The binder covers a surface of a UspA-family nucleotide-binding universal stress protein from Halobacteriales, where an acid-rich helical stretch lies beside strands and a loop bearing nonpolar side chains. All structures and binding outcomes here come from computation, not measurement.

Target: MTERVLLPLDGNDHGRRAYEHAAQLFPEATFVLLHVINPSDASVPVDGAMSSFPEGWYDQQQDRAEQVFEGIEERAAADDIETTQVVELGKPTRKILDTAEAENVDHIVMSTHGRQGVSRLLLGSTAETVVRCSSVPVTIAP

Starting nanobody: QVQLVETGGGLVQPGGSLRLSCTASGFSFTFLKWTWYRQAPGKQRELVAVIRILIDQTNYTDSVRGRFTISRDNTKNMVYLQMNSLKPEDTAVYYCNVKDGESWGQGTQVTVSS

Numbering runs sequentially along each chain, without an antibody scheme. Mutations are always in the nanobody, and each design is built on and compared with the best design so far.

## Design 1: position 52

Q: In CDR2, arginine 52 packs against target Tyr58. Is mutating arginine 52 to isoleucine predicted to make binding less or more avid?

A: More avid, and the mutation is kept. Ile52 still meets Tyr58, although binder Lys33 loses contact with that ring. A compact hydrocarbon probably suits the aromatic surface better than a long, charged chain.

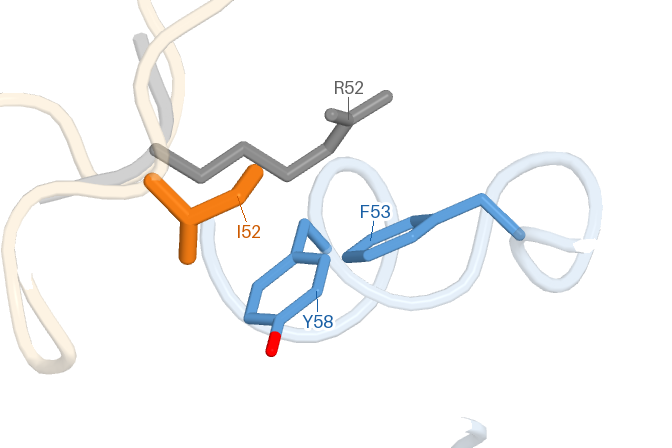
Arginine 52 (gray, old) to isoleucine (orange, new), with target Phe53 and Tyr58 (blue). Only one of the repeated predictions is pictured each time, with dashes for its possible hydrogen bonds; the text follows the consensus of the predictions, so the two can differ.

## Design 2: positions 28 and 100

Q: Ser28 in CDR1 hydrogen-bonds to target Gln85. Asp100 in CDR3 makes a backbone hydrogen bond to target Asp59, with their negative charges close together. Would serine 28 to tyrosine plus aspartate 100 to serine give weaker or stronger predicted binding?

A: Stronger, most likely, and both carry forward. Tyr28 only grazes Gln85, while Ser100 keeps the backbone bond and adds another hydrogen bond to Asp59. The binder shifts, and its Thr30 gains hydrogen bonds to target Gln62 and Gln85. Relieving charge repulsion plausibly helps, but neither mutation is tested alone.

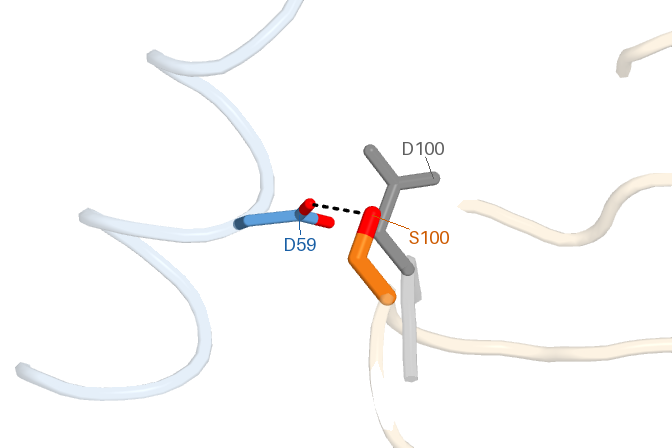
Aspartate 100 to serine, with target Asp59.

## Design 3: position 55

Q: Ile55 in CDR2 rests on target Met50. Would you expect isoleucine 55 to phenylalanine to help the binder engage?

A: No, it is predicted to hinder engagement. The ring reaches target Phe53, Tyr58 and Leu89 instead, and the binder moves. Accommodating it may cost more than these contacts repay.

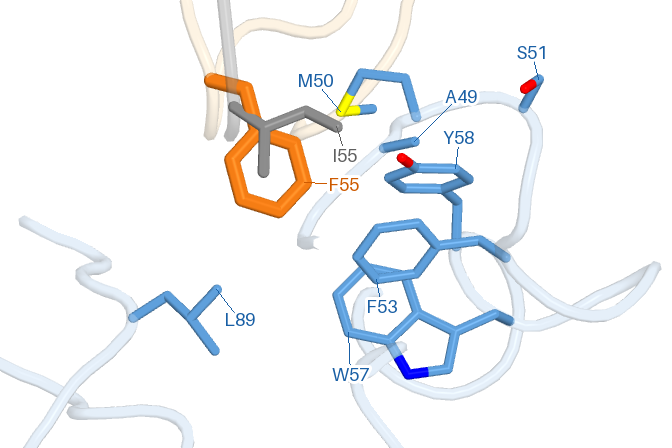
Isoleucine 55 to phenylalanine, with target Met50, Phe53, Tyr58 and Leu89.

## Design 4: position 57

Q: Gln57 in CDR2 just brushes target Met50 and Ser51. Does glutamine 57 to asparagine bind less or more avidly in the model?

A: Less avidly. Asn57 settles against target Gly48 and the binder repositions. Its Thr30 loses a hydrogen bond to Gln85, and its Leu54 leaves target Ile37 and Trp57. These losses may matter, though other contacts form.

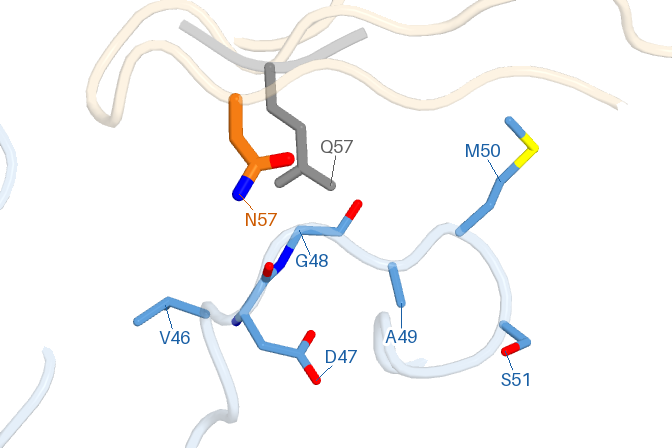
Glutamine 57 to asparagine, with target Gly48, Met50 and Ser51.

## Design 5: positions 52 and 57

Q: Ile52 lies against target Tyr58, and Gln57 skims Met50 and Ser51. Would isoleucine 52 to asparagine with glutamine 57 to serine weaken or strengthen predicted binding?

A: Weaken it, most likely. Asn52 still packs against Tyr58 and hydrogen-bonds to it, while Ser57 has no stable contact. The bond may not repay stripping water from an amide, but this pair alone cannot assign the blame.

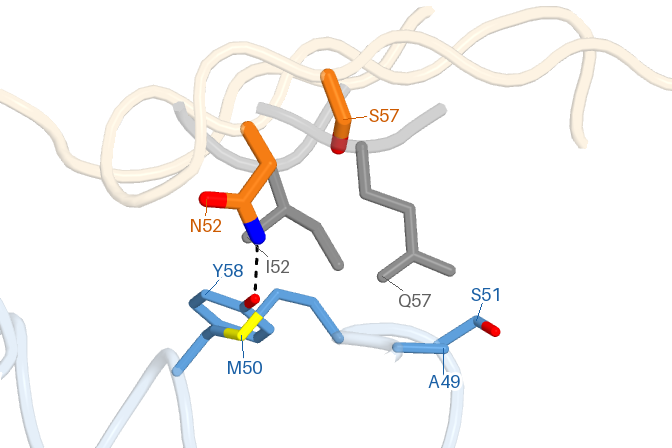
Isoleucine 52 to asparagine and glutamine 57 to serine, with target Met50, Ser51 and Tyr58.

## Design 6: position 29

Q: Phe29 in CDR1 leans on target Glu66. Should phenylalanine 29 to alanine help engagement?

A: No, predicted engagement seems unaffected, and Phe29 stays. Ala29 hardly reaches target Gln85, but the binder shifts: its Thr30, Lys33 and Val50 gain packing against Gln85, Phe53 and Met50, respectively. That may offset the missing ring.

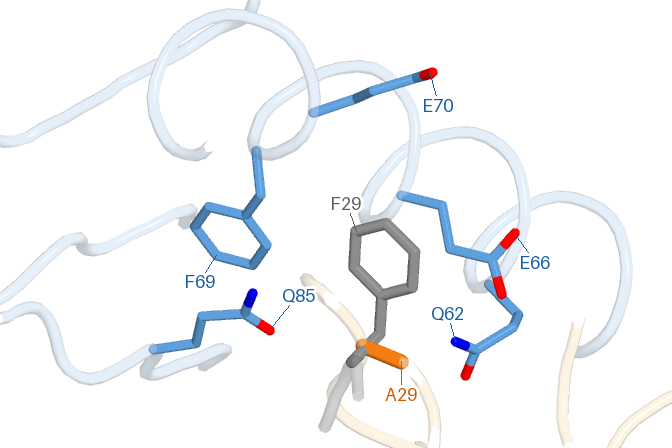
Phenylalanine 29 to alanine, with target Glu66, Phe69 and Gln85.

## Design 7: position 55

Q: Ile55 contacts target Met50. Is isoleucine 55 to lysine expected to bind less or more avidly?

A: Less avidly. Lys55 hydrogen-bonds to the backbone of target Val46 and packs against Leu89, but finds no acidic partner. The binder moves, losing contacts through its Thr30 and Leu54. Given the phenylalanine result too, this spot seems to prefer a compact, nonpolar side chain.

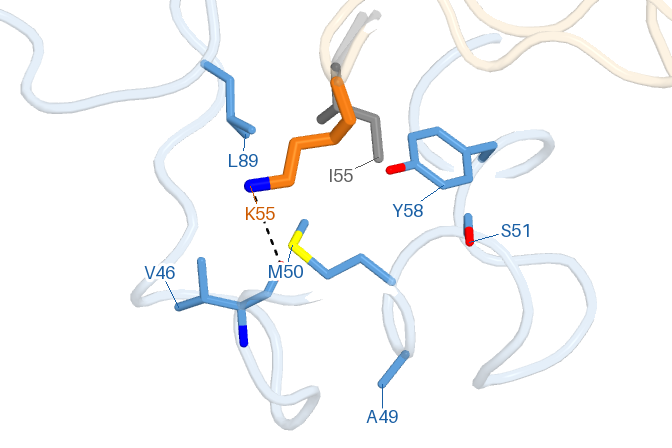
Isoleucine 55 to lysine, with target Val46, Met50 and Leu89.

## Design 8: position 32

Q: Leu32 in CDR1 nestles against target Gln61, Gln62 and Val87, its backbone hydrogen-bonding to Gln62. Would leucine 32 to asparagine make predicted binding weaker or stronger?

A: Much weaker, and the model cannot place the binder reliably. A short polar amide probably cannot replace leucine's packing against Val87 and the glutamines' carbon chains.

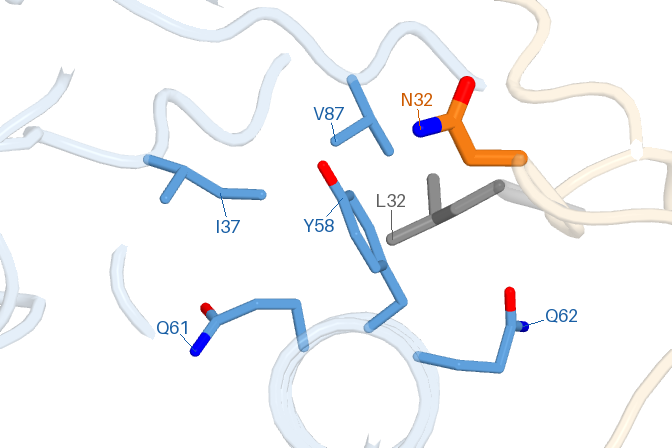
Leucine 32 to asparagine, overlaid on the earlier design's pose, with target Gln61, Gln62 and Val87.

## Design 9: position 57

Q: Gln57 has only glancing contact with target Met50 and Ser51. Would you expect glutamine 57 to serine, alone, to help engagement?

A: No, the prediction is about the same, and Gln57 stays. Ser57 grazes Ser51, and binder Thr30 loses a hydrogen bond to Gln85, evidently at little cost. This points to Asn52 as the likely liability in design 5.

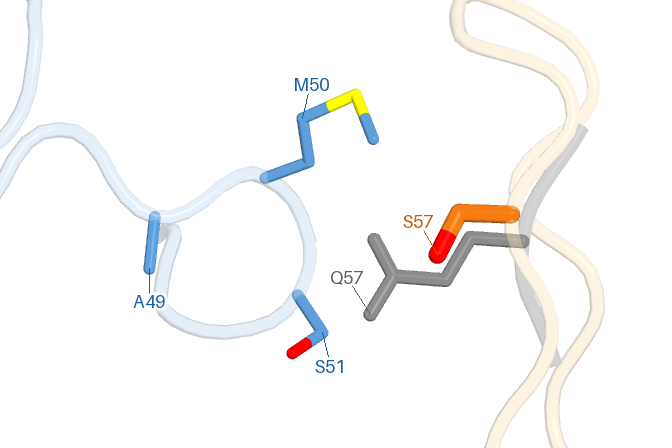
Glutamine 57 to serine, with target Met50 and Ser51.

## Design 10: positions 31 and 32

Q: Phe31 in CDR1 skims target Gln62 and Glu66, while Leu32 packs against Gln61, Gln62 and Val87. Is phenylalanine 31 to isoleucine with leucine 32 to arginine predicted to bind less or more avidly?

A: Far less avidly, with no trustworthy binding arrangement. A long, charged arginine plausibly fits leucine's place poorly, though Ile31 may contribute too.

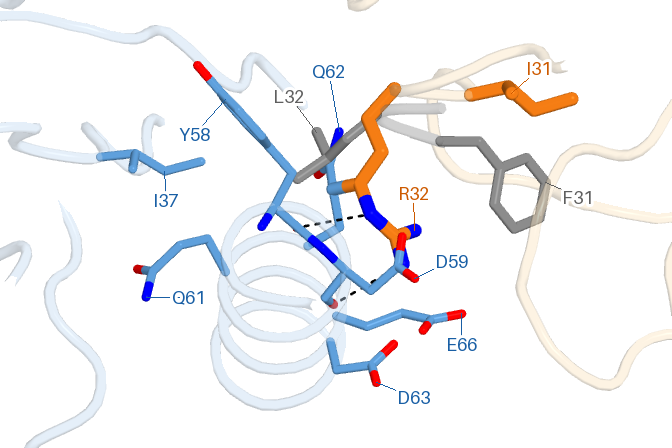
Leucine 32 to arginine and phenylalanine 31 to isoleucine, with target Gln61, Gln62 and Glu66.

## Design 11: position 32

Q: Leu32 sits against target Gln61, Gln62 and Val87. Would leucine 32 to isoleucine give weaker or stronger predicted binding?

A: Stronger, most likely, and it is kept. Ile32 retains those contacts and the backbone bond to Gln62, and adds target Tyr58. The binder shifts, bringing its Ile52 against target Phe53. With size and polarity unchanged, branching nearer the backbone seems to improve the fit.

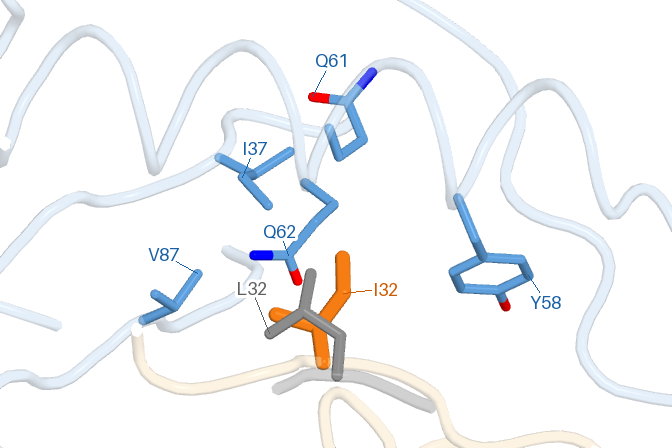
Leucine 32 to isoleucine, with target Tyr58, Gln61, Gln62 and Val87.

## Design 12: position 32

Q: Ile32 touches target Tyr58, Gln61, Gln62 and Val87. Should isoleucine 32 to phenylalanine help engagement?

A: No, it is predicted to hinder engagement greatly. Phe32 trades Tyr58 for target Ile37, and the binder moves. Its Thr30 and Tyr37 lose hydrogen bonds to target Gln62 and Glu55, and its Phe29 leaves Glu70. The ring is probably too bulky, so being hydrophobic is not enough.

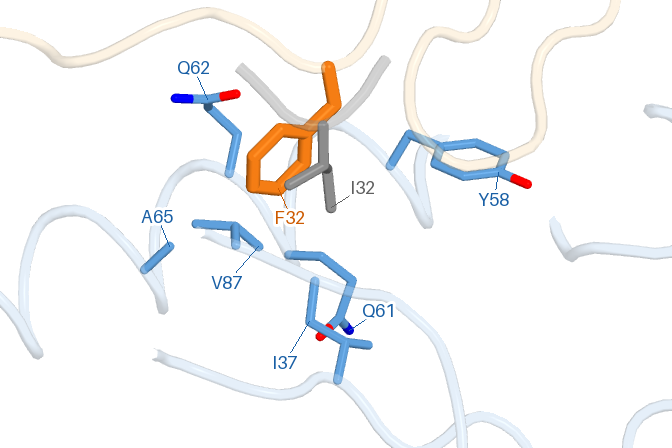
Isoleucine 32 to phenylalanine, with target Ile37, Tyr58, Gln61, Gln62 and Val87.

## Design 13: positions 52 and 99

Q: Ile52 packs against target Phe53 and Tyr58. Lys99 in CDR3 lies along target Asp59 and Gln62, forming salt bridges with Asp63 and Glu66. Is isoleucine 52 to asparagine with lysine 99 to tyrosine expected to bind less or more avidly?

A: Far less avidly, and no dependable placement emerges. Neutral tyrosine cannot make those salt bridges, but Asn52 is already suspect, so the cost of losing lysine remains uncertain.

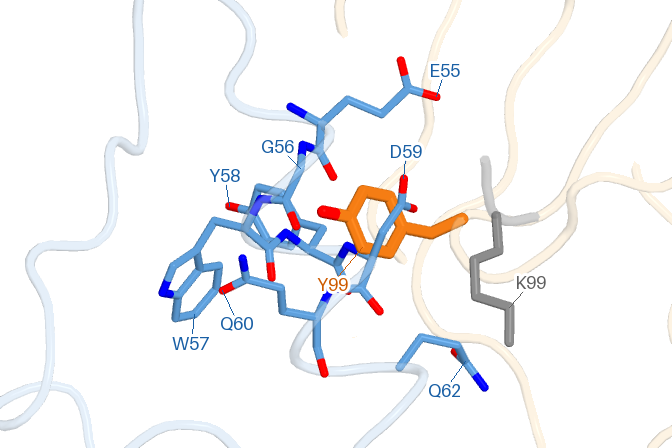
Lysine 99 to tyrosine, overlaid on the earlier design's pose, with target Tyr58, Asp59 and Gln62.

## Design 14: position 31

Q: Phe31 lightly touches target Gln62 and Glu66. Would phenylalanine 31 to leucine weaken or strengthen predicted binding?

A: Probably neither, and Phe31 stays. Leu31 only brushes Gln62, and contacts elsewhere are both gained and lost. This side chain appears peripheral to the interface.

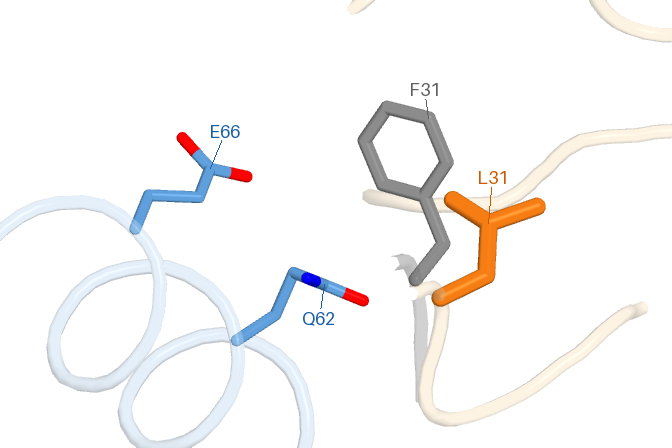
Phenylalanine 31 to leucine, with target Gln62 and Glu66.

## Design 15: positions 54 and 101

Q: Leu54 in CDR2 contacts target Ile37, Tyr58, Val87, Glu88 and Leu89, while Gly101 in CDR3 has no lasting contact. Would you expect leucine 54 to isoleucine with glycine 101 to serine to help engagement?

A: Yes, the model says it should help, and both are kept. Ile54 touches only Val87 and Leu89, and Ser101 still has no stable partner. Binder Thr30 gains packing against Gln85, while binder Lys33 loses a salt bridge to Glu55. These contacts do not explain the gain, and neither mutation can be credited separately.

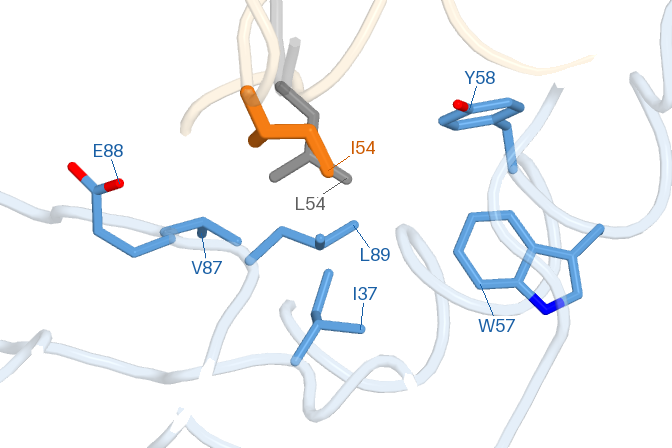
Leucine 54 to isoleucine, with target Ile37, Tyr58, Val87 and Leu89.

## What the predictions favor

Design 15 is the best overall, predicted to bind far better than the start, with a confidently modelled interface. It carries Tyr28, Ile32, Ile52, Ile54, Ser100 and Ser101.

Final nanobody: QVQLVETGGGLVQPGGSLRLSCTASGFYFTFIKWTWYRQAPGKQRELVAVIIIIIDQTNYTDSVRGRFTISRDNTKNMVYLQMNSLKPEDTAVYYCNVKSSESWGQGTQVTVSS

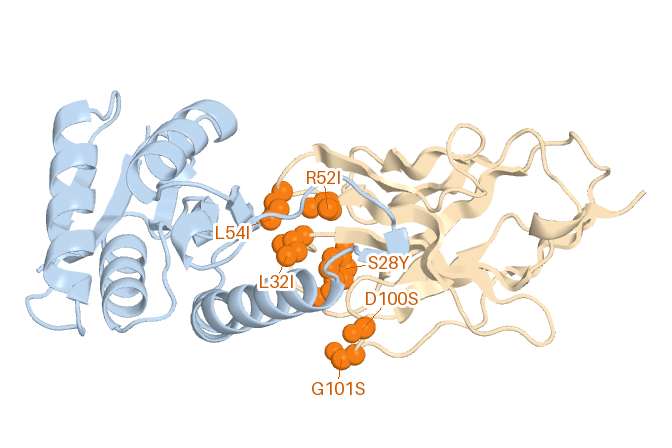
The final complex, with the target pale blue, the binder pale orange and side chains differing from the start as orange spheres.

The predictions favor compact, branched hydrocarbons at the center. Binder position 32 is especially sensitive, with isoleucine best against target Tyr58, Gln61, Gln62 and Val87. Isoleucine also suits position 52 against Phe53 and Tyr58, and positions 54 and 55 on the strand surface around Leu89.

Along the target's acidic stretch, the favored design offers positive or neutral polar partners: Lys33 and Ser100 for Asp59, and Lys99 for Asp63 and Glu66. Binder Thr30 adds backbone hydrogen bonds to target Gln62 and Gln85. Positions 29, 31 and 57 tolerate alanine, leucine and serine, respectively.

The predictions argue against asparagine or phenylalanine at 32, phenylalanine or lysine at 55, arginine at 52 and asparagine at 57. Less certainly, since these come from paired changes, they discourage arginine at 32, asparagine at 52, losing the charge at 99 and an acid at 100 facing target Asp59.